Redesigning a minibinder against ribosomal protein uL22c

The site on large ribosomal subunit protein uL22c posed a problem of mixed chemistry. Its mostly helical surface set hydrophobic side chains, which favor burial, beside charged ones, which need water or a polar partner. A binder had to cover the first kind without stranding the second.

Target sequence: MLKKKKTEVYASGQHISISDDKARRIIDQIRGRSYEETLIILELMSYRACYPILKLVYSAASNARCILGSDKANLVISKAEVNKGTTRKKFQTRARGRSSAIKKATCHITIVVKDISLDEYEDMYPVK

Starting binder, 85 residues: PSVFERAMRFLRELLSFFIEDEREIKRQAERFRKLMQENDFEAMSEEEIESKLLEHMDKHGITNPRLRKAIIMLFALYARRKRAQ

The two are predicted to dock like this:
Amino acid sequence: MLKKKKTEVYASGQHISISDDKARRIIDQIRGRSYEETLIILELMSYRACYPILKLVYSAASNARCILGSDKANLVISKAEVNKGTTRKKFQTRARGRSSAIKKATCHITIVVKDISLDEYEDMYPVK
Amino acid sequence: PSVFERAMRFLRELLSFFIEDEREIKRQAERFRKLMQENDFEAMSEEEIESKLLEHMDKHGITNPRLRKAIIMLFALYARRKRAQ
Repeated sequence: MLKKKKTEVYASGQHISISDDKARRIIDQIRGRSYEETLIILELMSYRACYPILKLVYSAASNARCILGSDKANLVISKAEVNKGTTRKKFQTRARGRSSAIKKATCHITIVVKDISLDEYEDMYPVK
Repeated sequence: PSVFERAMRFLRELLSFFIEDEREIKRQAERFRKLMQENDFEAMSEEEIESKLLEHMDKHGITNPRLRKAIIMLFALYARRKRAQ
């Protein structure tokens, strides 16, 4: 009898202060890449816009090491999702006491990493 | 595909982030391909890899700091993967 082995872990972030469109552009570039190549791509792109996503990638890799015992060399970004968050308003005081609204887009991001060295079914009946 | 060929495909992608002219991308990619073939990067330290690449990029007009850093990281990754074979 074969039982599917846990091979994936994730990290998610809520209310991240980047637009969902910008986040999707970044996420589309990293989906399916190895962990190490993902770090290179994020360095190539704008650091400020990529930092929240880089933080999530680091967190997902750390979770993989803690939960699965994985080596970073074996990790890939298996899934990556962006969902639109609430648009926040920030008020900025102007001359003569007037205020104006500044809209700040947010999003929710989930990064899933898989250890490709564990990509086989776990054998519950070892053959001698 | 080989570790070398995967590295060269990824390098072309990195170049395409900043270079729109496909002919220029091809020229630069071929220069890096030759550099990787002519040098034993797997035997170099990361400092030696960086120094060699900075010299190459200065010579061939790659000036964007983010692209330069990404290429250095790529060659270091290539060297590590070759050692692991």

The binder's first and fourth helices lay against the target's Leu39, Ile40, Ile41, Leu44 and Met45, a patch bordered by Arg33, Ser34, Glu36, Glu37 and Glu43. Every structure and outcome here was predicted by computer, and none was checked by experiment. Each trial made replacements in the working design, the best binder up to that point.

Trial 1. Serine 45 to threonine, in a binder loop, was paired with glutamate 50 to arginine, in the third helix. Neither original residue touched the target steadily. Relative to the starting design, the pair made a better predicted binder and was carried forward. The new residues also lacked steady contacts, so the interface did not explain the gain.

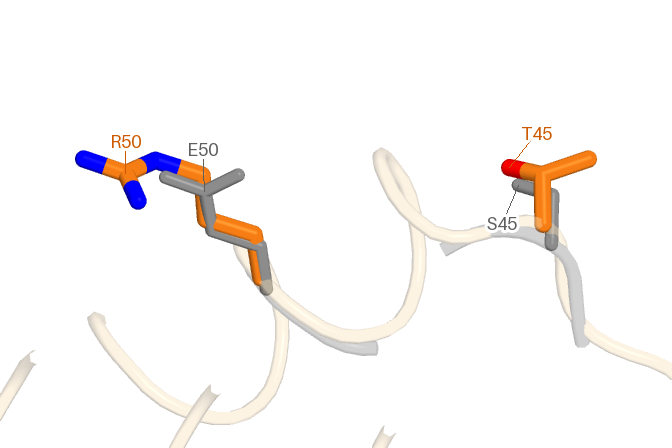
Serine 45 to threonine and glutamate 50 to arginine, with old side chains gray and new ones orange; target residues, blue in close-ups, are too distant to appear. Only one of the repeated predictions is pictured each time, with dashes for its possible hydrogen bonds; some don't hold up in repeat predictions, and the text doesn't count them.

Trial 2. The replacements were glutamate 13 to histidine, alanine 70 to glutamate and leucine 74 to methionine. Glu13 had formed a salt bridge with the target's Arg33, Ala70 had rested on its Leu44, and Leu74 had grazed its Ile40. The set greatly weakened predicted affinity and was dropped. No reliable binding arrangement emerged. Losing the salt bridge or pressing a carboxylate against leucine could each have been costly.

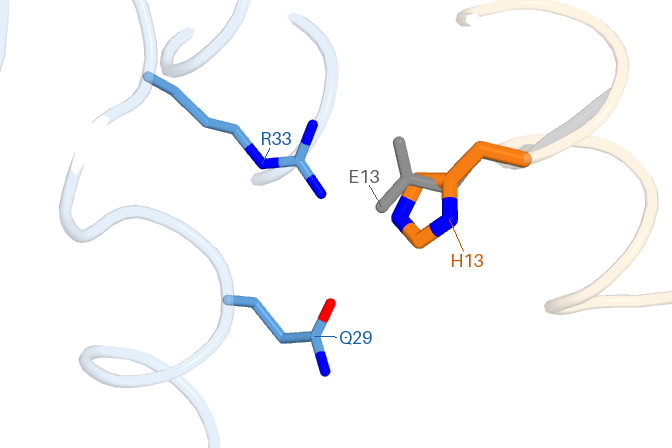
Glutamate 13 to histidine, with target Gln29 and Arg33.

Trial 3. Phenylalanine 17 to tyrosine accompanied arginine 66 to glutamine. Phe17 had covered the target's Ile41 and Leu44, while Arg66 had touched Leu44 and hydrogen-bonded to the backbone there and at Met45. Modelled affinity fell sharply, and the pair was discarded. The binder could not be placed with confidence. Tyrosine's hydroxyl may have suited the hydrophobic patch poorly, though the two effects could not be separated.

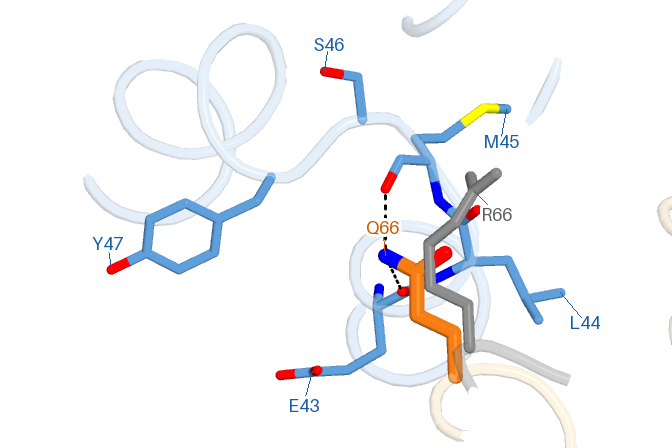
Arginine 66 to glutamine, with target Glu43 through Tyr47.

Trial 4. Phenylalanine 10 to histidine, leucine 14 to phenylalanine and leucine 77 to arginine came together. On the target, Phe10 had contacted Glu37, Ile40 and Ile41, Leu14 had met Ile40 and Leu44, and Leu77 had touched Glu36. The variant was expected to bind far more weakly and was set aside. Its position was uncertain, perhaps because a polar ring and a bulkier neighbor disrupted packing over the isoleucines.

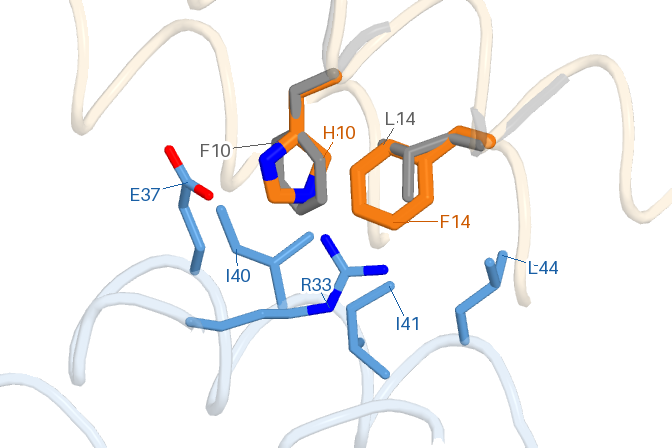
Phenylalanine 10 to histidine and leucine 14 to phenylalanine, with target Ile40, Ile41 and Leu44.

Trial 5. Phenylalanine 17 to methionine was combined with lysine 69 to arginine. Phe17 had lain on the target's Ile41 and Leu44, and Lys69 had formed a salt bridge with its Glu43. Relative to the working design, this made a much poorer predicted binder, which was not kept. The binder shifted, with Met17 meeting target Tyr35 and Glu36 and Arg69 only brushing Glu37. The contacts did not reveal why such conservative replacements moved it.

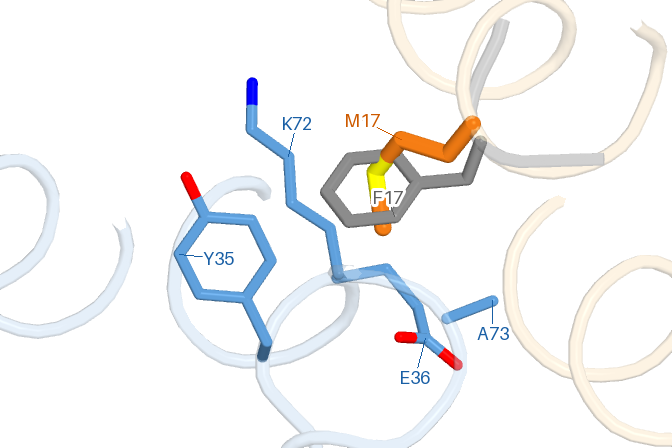
Phenylalanine 17 to methionine, with target Tyr35, Glu36, Lys72 and Ala73.

Trial 6. Leucine 53 to valine joined arginine 66 to asparagine. Leu53, in the third helix, had no steady target contact, whereas Arg66 had reached the target's backbone at Leu44 and Met45. The pair improved predicted affinity and entered the working design. Val53 stayed off the interface, and Asn66 touched Leu44 without arginine's hydrogen bonds. A compact polar residue may have fitted this edge better, but valine could also have contributed.

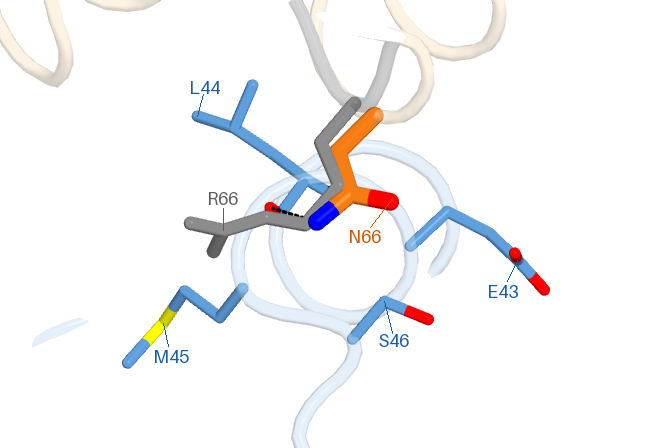
Arginine 66 to asparagine, with target Glu43 through Ser46.

Trial 7. The replacements were phenylalanine 18 to glutamine and leucine 77 to phenylalanine. Phe18 had contacted the target's Leu44, and Leu77 its Glu36 and Ile40. Computed affinity dropped steeply, so neither was retained. Gln18 scarcely reached Leu44. Phe77 kept both partners, but the binder's Arg81 lost its hydrogen bond to target Ser34 and its salt bridge to Glu37. The larger ring, one helical turn away, may have displaced it.

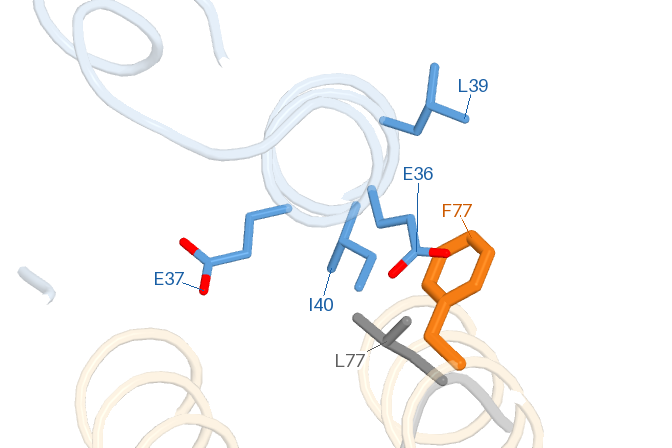
Leucine 77 to phenylalanine, with target Glu36, Glu37, Leu39 and Ile40.

Trial 8. Phenylalanine 10 to isoleucine came with arginine 80 to histidine and arginine 81 to methionine. Phe10 had spanned the target's Glu37, Ile40 and Ile41, Arg80 had skimmed Glu36, and Arg81 had bonded to Ser34 and Glu37. The variant was expected to bind much less tightly and was rejected. No dependable complex was found. Removing two positive charges beside target glutamates plausibly hurt, as may losing the ring.

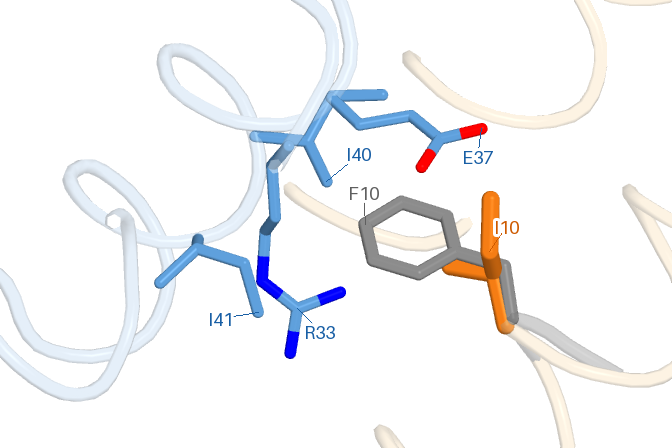
Phenylalanine 10 to isoleucine, with target Arg33, Glu37, Ile40 and Ile41.

Trial 9. This trial combined arginine 6 to alanine, phenylalanine 10 to leucine and lysine 69 to arginine. Arg6 and Lys69 had formed salt bridges with the target's Glu37 and Glu43, respectively, and Phe10 had covered its isoleucines. The result was a far poorer predicted binder, leaving the working design unchanged. Its placement was unresolved. Leucine preserved hydrophobicity but perhaps not phenylalanine's broad, flat surface.

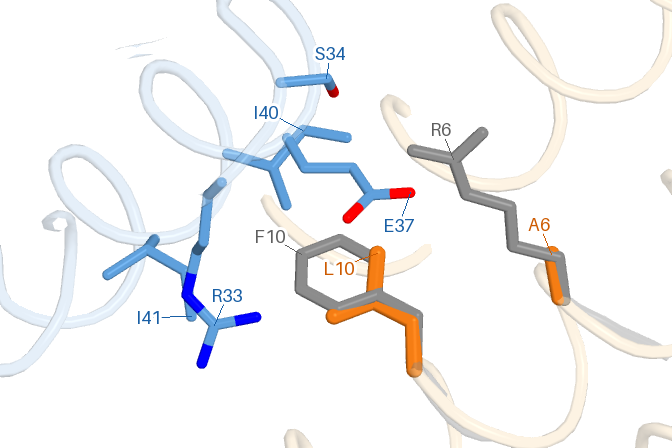
Phenylalanine 10 to leucine and arginine 6 to alanine, with target Glu37, Ile40 and Ile41.

Trial 10. Valine 3 to leucine accompanied asparagine 66 to arginine. Val3 had no steady target contact, and Asn66 had leaned on the target's Leu44. The pair markedly weakened predicted affinity and was dropped. Leu3 made no steady contact, while Arg66 touched target Ser46 and hydrogen-bonded to the Met45 backbone. The binder's Arg6 lost its salt bridge to target Glu37. Together with trial 6, this suggested that asparagine suited position 66 better, although neither trial isolated it.

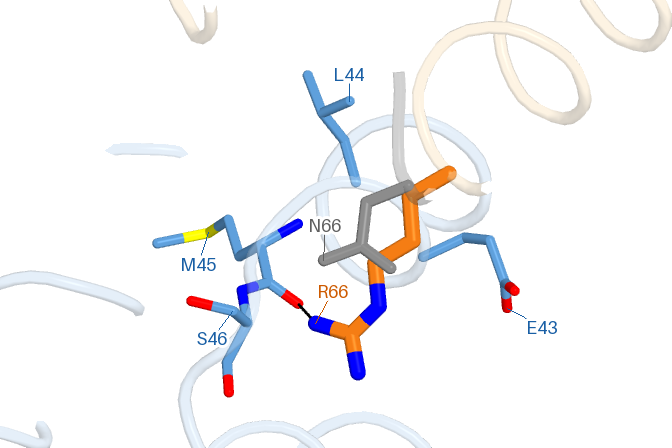
Asparagine 66 to arginine, with target Glu43 through Ser46.

Trial 11. Phenylalanine 17 to methionine, phenylalanine 18 to alanine and lysine 69 to arginine were made together. Both rings had contacted the target's Leu44, Phe17 also its Ile41, and Lys69 had paired with its Glu43. Modelled affinity rose, and all three were carried forward. Met17 lay across target Ile41, Leu44 and Met45, Arg69 kept the salt bridge, and Ala18 made no steady contact. The binder's Leu14 gained contact with Leu44, while Arg6 lost its bridge to target Glu37. Two of these replacements had fared badly in trial 5. Trimming residue 18 may have given methionine room, but positions 53 and 66 had also changed since then.

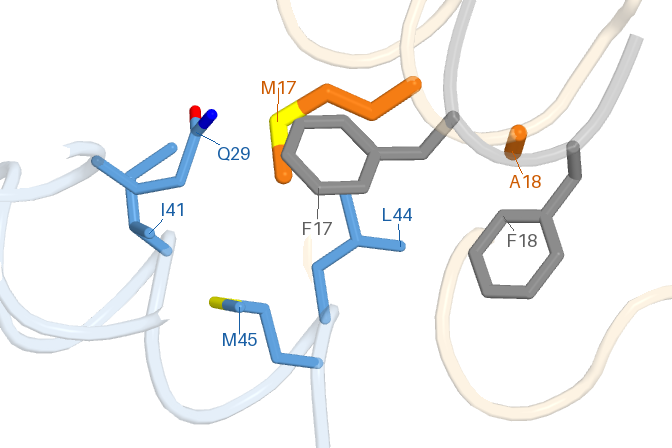
Phenylalanine 17 to methionine and phenylalanine 18 to alanine, with target Ile41, Leu44 and Met45.

Trial 12. Arginine 69 to glutamate was paired with methionine 73 to isoleucine. Arg69 had bridged to the target's Glu43, and Met73 had touched its Leu39, Ile40 and Glu43. The variant was expected to bind far more weakly and was discarded. Glu69 still touched Glu43 but without a salt bridge, and Ile73 no longer reached Leu39. Charge repulsion and shorter reach probably both mattered.

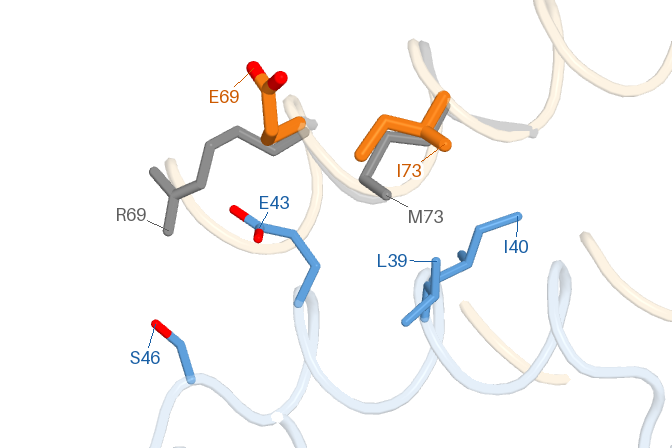
Methionine 73 to isoleucine and arginine 69 to glutamate, with target Leu39, Ile40 and Glu43.

Trial 13. The replacements were phenylalanine 10 to threonine and leucine 67 to methionine. Phe10 had rested on the target's Glu37, Ile40 and Ile41, and Leu67 on its Leu44. They made a much poorer predicted binder and were not kept. No convincing arrangement was obtained. Small, polar threonine probably covered the isoleucines badly, while methionine's effect remained unknown.

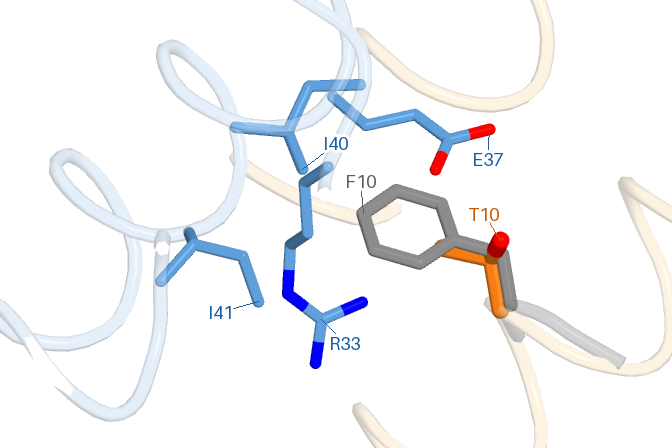
Phenylalanine 10 to threonine, with target Arg33, Glu37, Ile40 and Ile41.

Trial 14. Alanine 70 to proline joined leucine 74 to phenylalanine. Ala70 had sat against the target's Leu44, and Leu74 had grazed its Ile40. The pair left predicted affinity about as it was and was not adopted. Pro70 touched target Glu43 and Leu44, and Phe74 still only grazed Ile40. The binder's Asn66 and Leu67 lost contact with Leu44, so gains and losses may have cancelled.

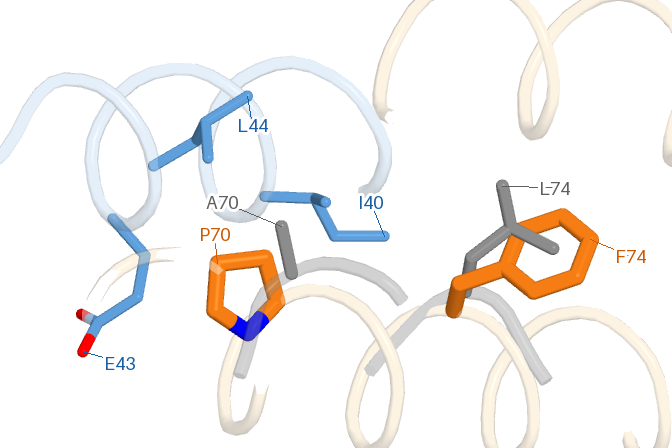
Alanine 70 to proline and leucine 74 to phenylalanine, with target Ile40, Glu43 and Leu44.

Trial 15. Asparagine 66 to serine came with alanine 70 to tryptophan. Both original residues had touched the target's Leu44, and Asn66 by now also hydrogen-bonded to its backbone. Computed affinity fell, and the pair was rejected. The binder sat differently, with Trp70 on target Glu36 and Ile40 and Ser66 making no steady contact. Tryptophan was probably too large for alanine's place.

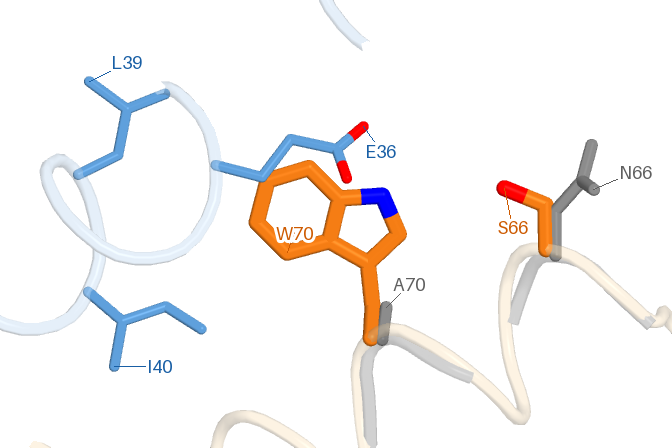
Alanine 70 to tryptophan and asparagine 66 to serine, with target Glu36, Leu39 and Ile40.

Trial 16. Phenylalanine 10 to alanine accompanied glutamate 13 to arginine. Phe10 had covered the target's Glu37, Ile40 and Ile41, and Glu13 had paired with its Arg33. The variant was expected to bind far less tightly and was dropped. It could not be reliably positioned, plausibly because alanine left a gap and Arg13 faced another positive charge.

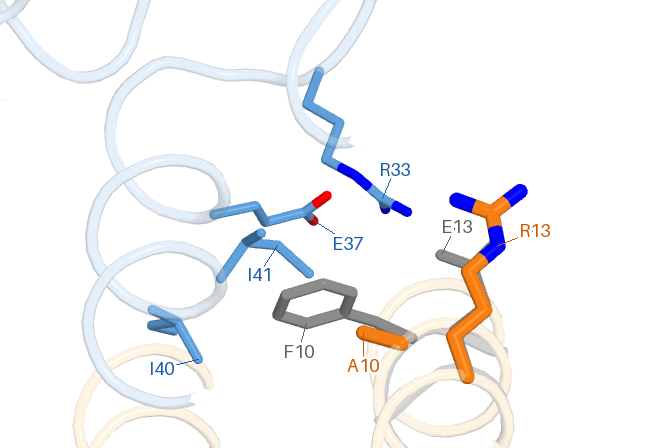
Phenylalanine 10 to alanine and glutamate 13 to arginine, with target Arg33, Glu37, Ile40 and Ile41.

The best design came from trial 11 and carried Met17, Ala18, Thr45, Arg50, Val53, Asn66 and Arg69. It had a confidently modelled interface and was predicted to bind far better than the starting design.

Final binder: PSVFERAMRFLRELLSMAIEDEREIKRQAERFRKLMQENDFEAMTEEEIRSKVLEHMDKHGITNPNLRRAIIMLFALYARRKRAQ

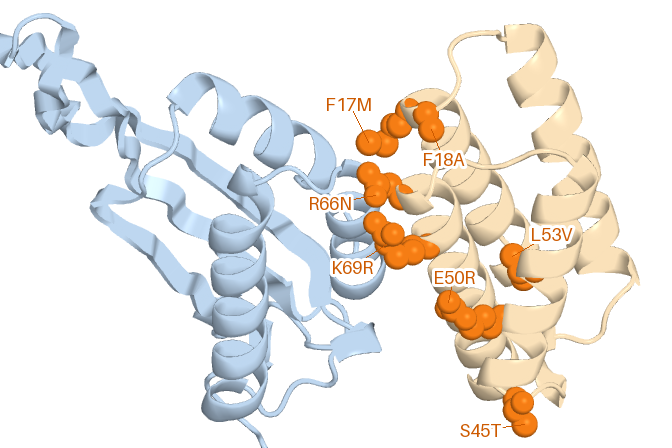
The final complex, with the target pale blue, the binder pale orange and side chains that differ from the start as orange spheres.

The predictions favored a hydrophobic center built around the binder's Phe10, over target Ile40 and Ile41. Every variant lacking that ring fared far worse, though each carried other replacements. The binder's Leu14, Met17, Leu67 and small Ala70 enclosed target Leu44, with Met17 favored in a design that also had Ala18. Its long Met73 reached target Leu39, and its Leu77 covered Glu36 and Ile40.

At the rim, the predictions favored complementary partners: binder Glu13 for target Arg33, Arg69 for Glu43, Arg80 for Glu36, Arg81 for Ser34 and Glu37, and compact Asn66 for the Leu44 backbone. Although no replacement was tried alone, they argued against facing like charges, putting polar groups on the hydrophobic patch, and placing large rings at binder positions 70 and 77.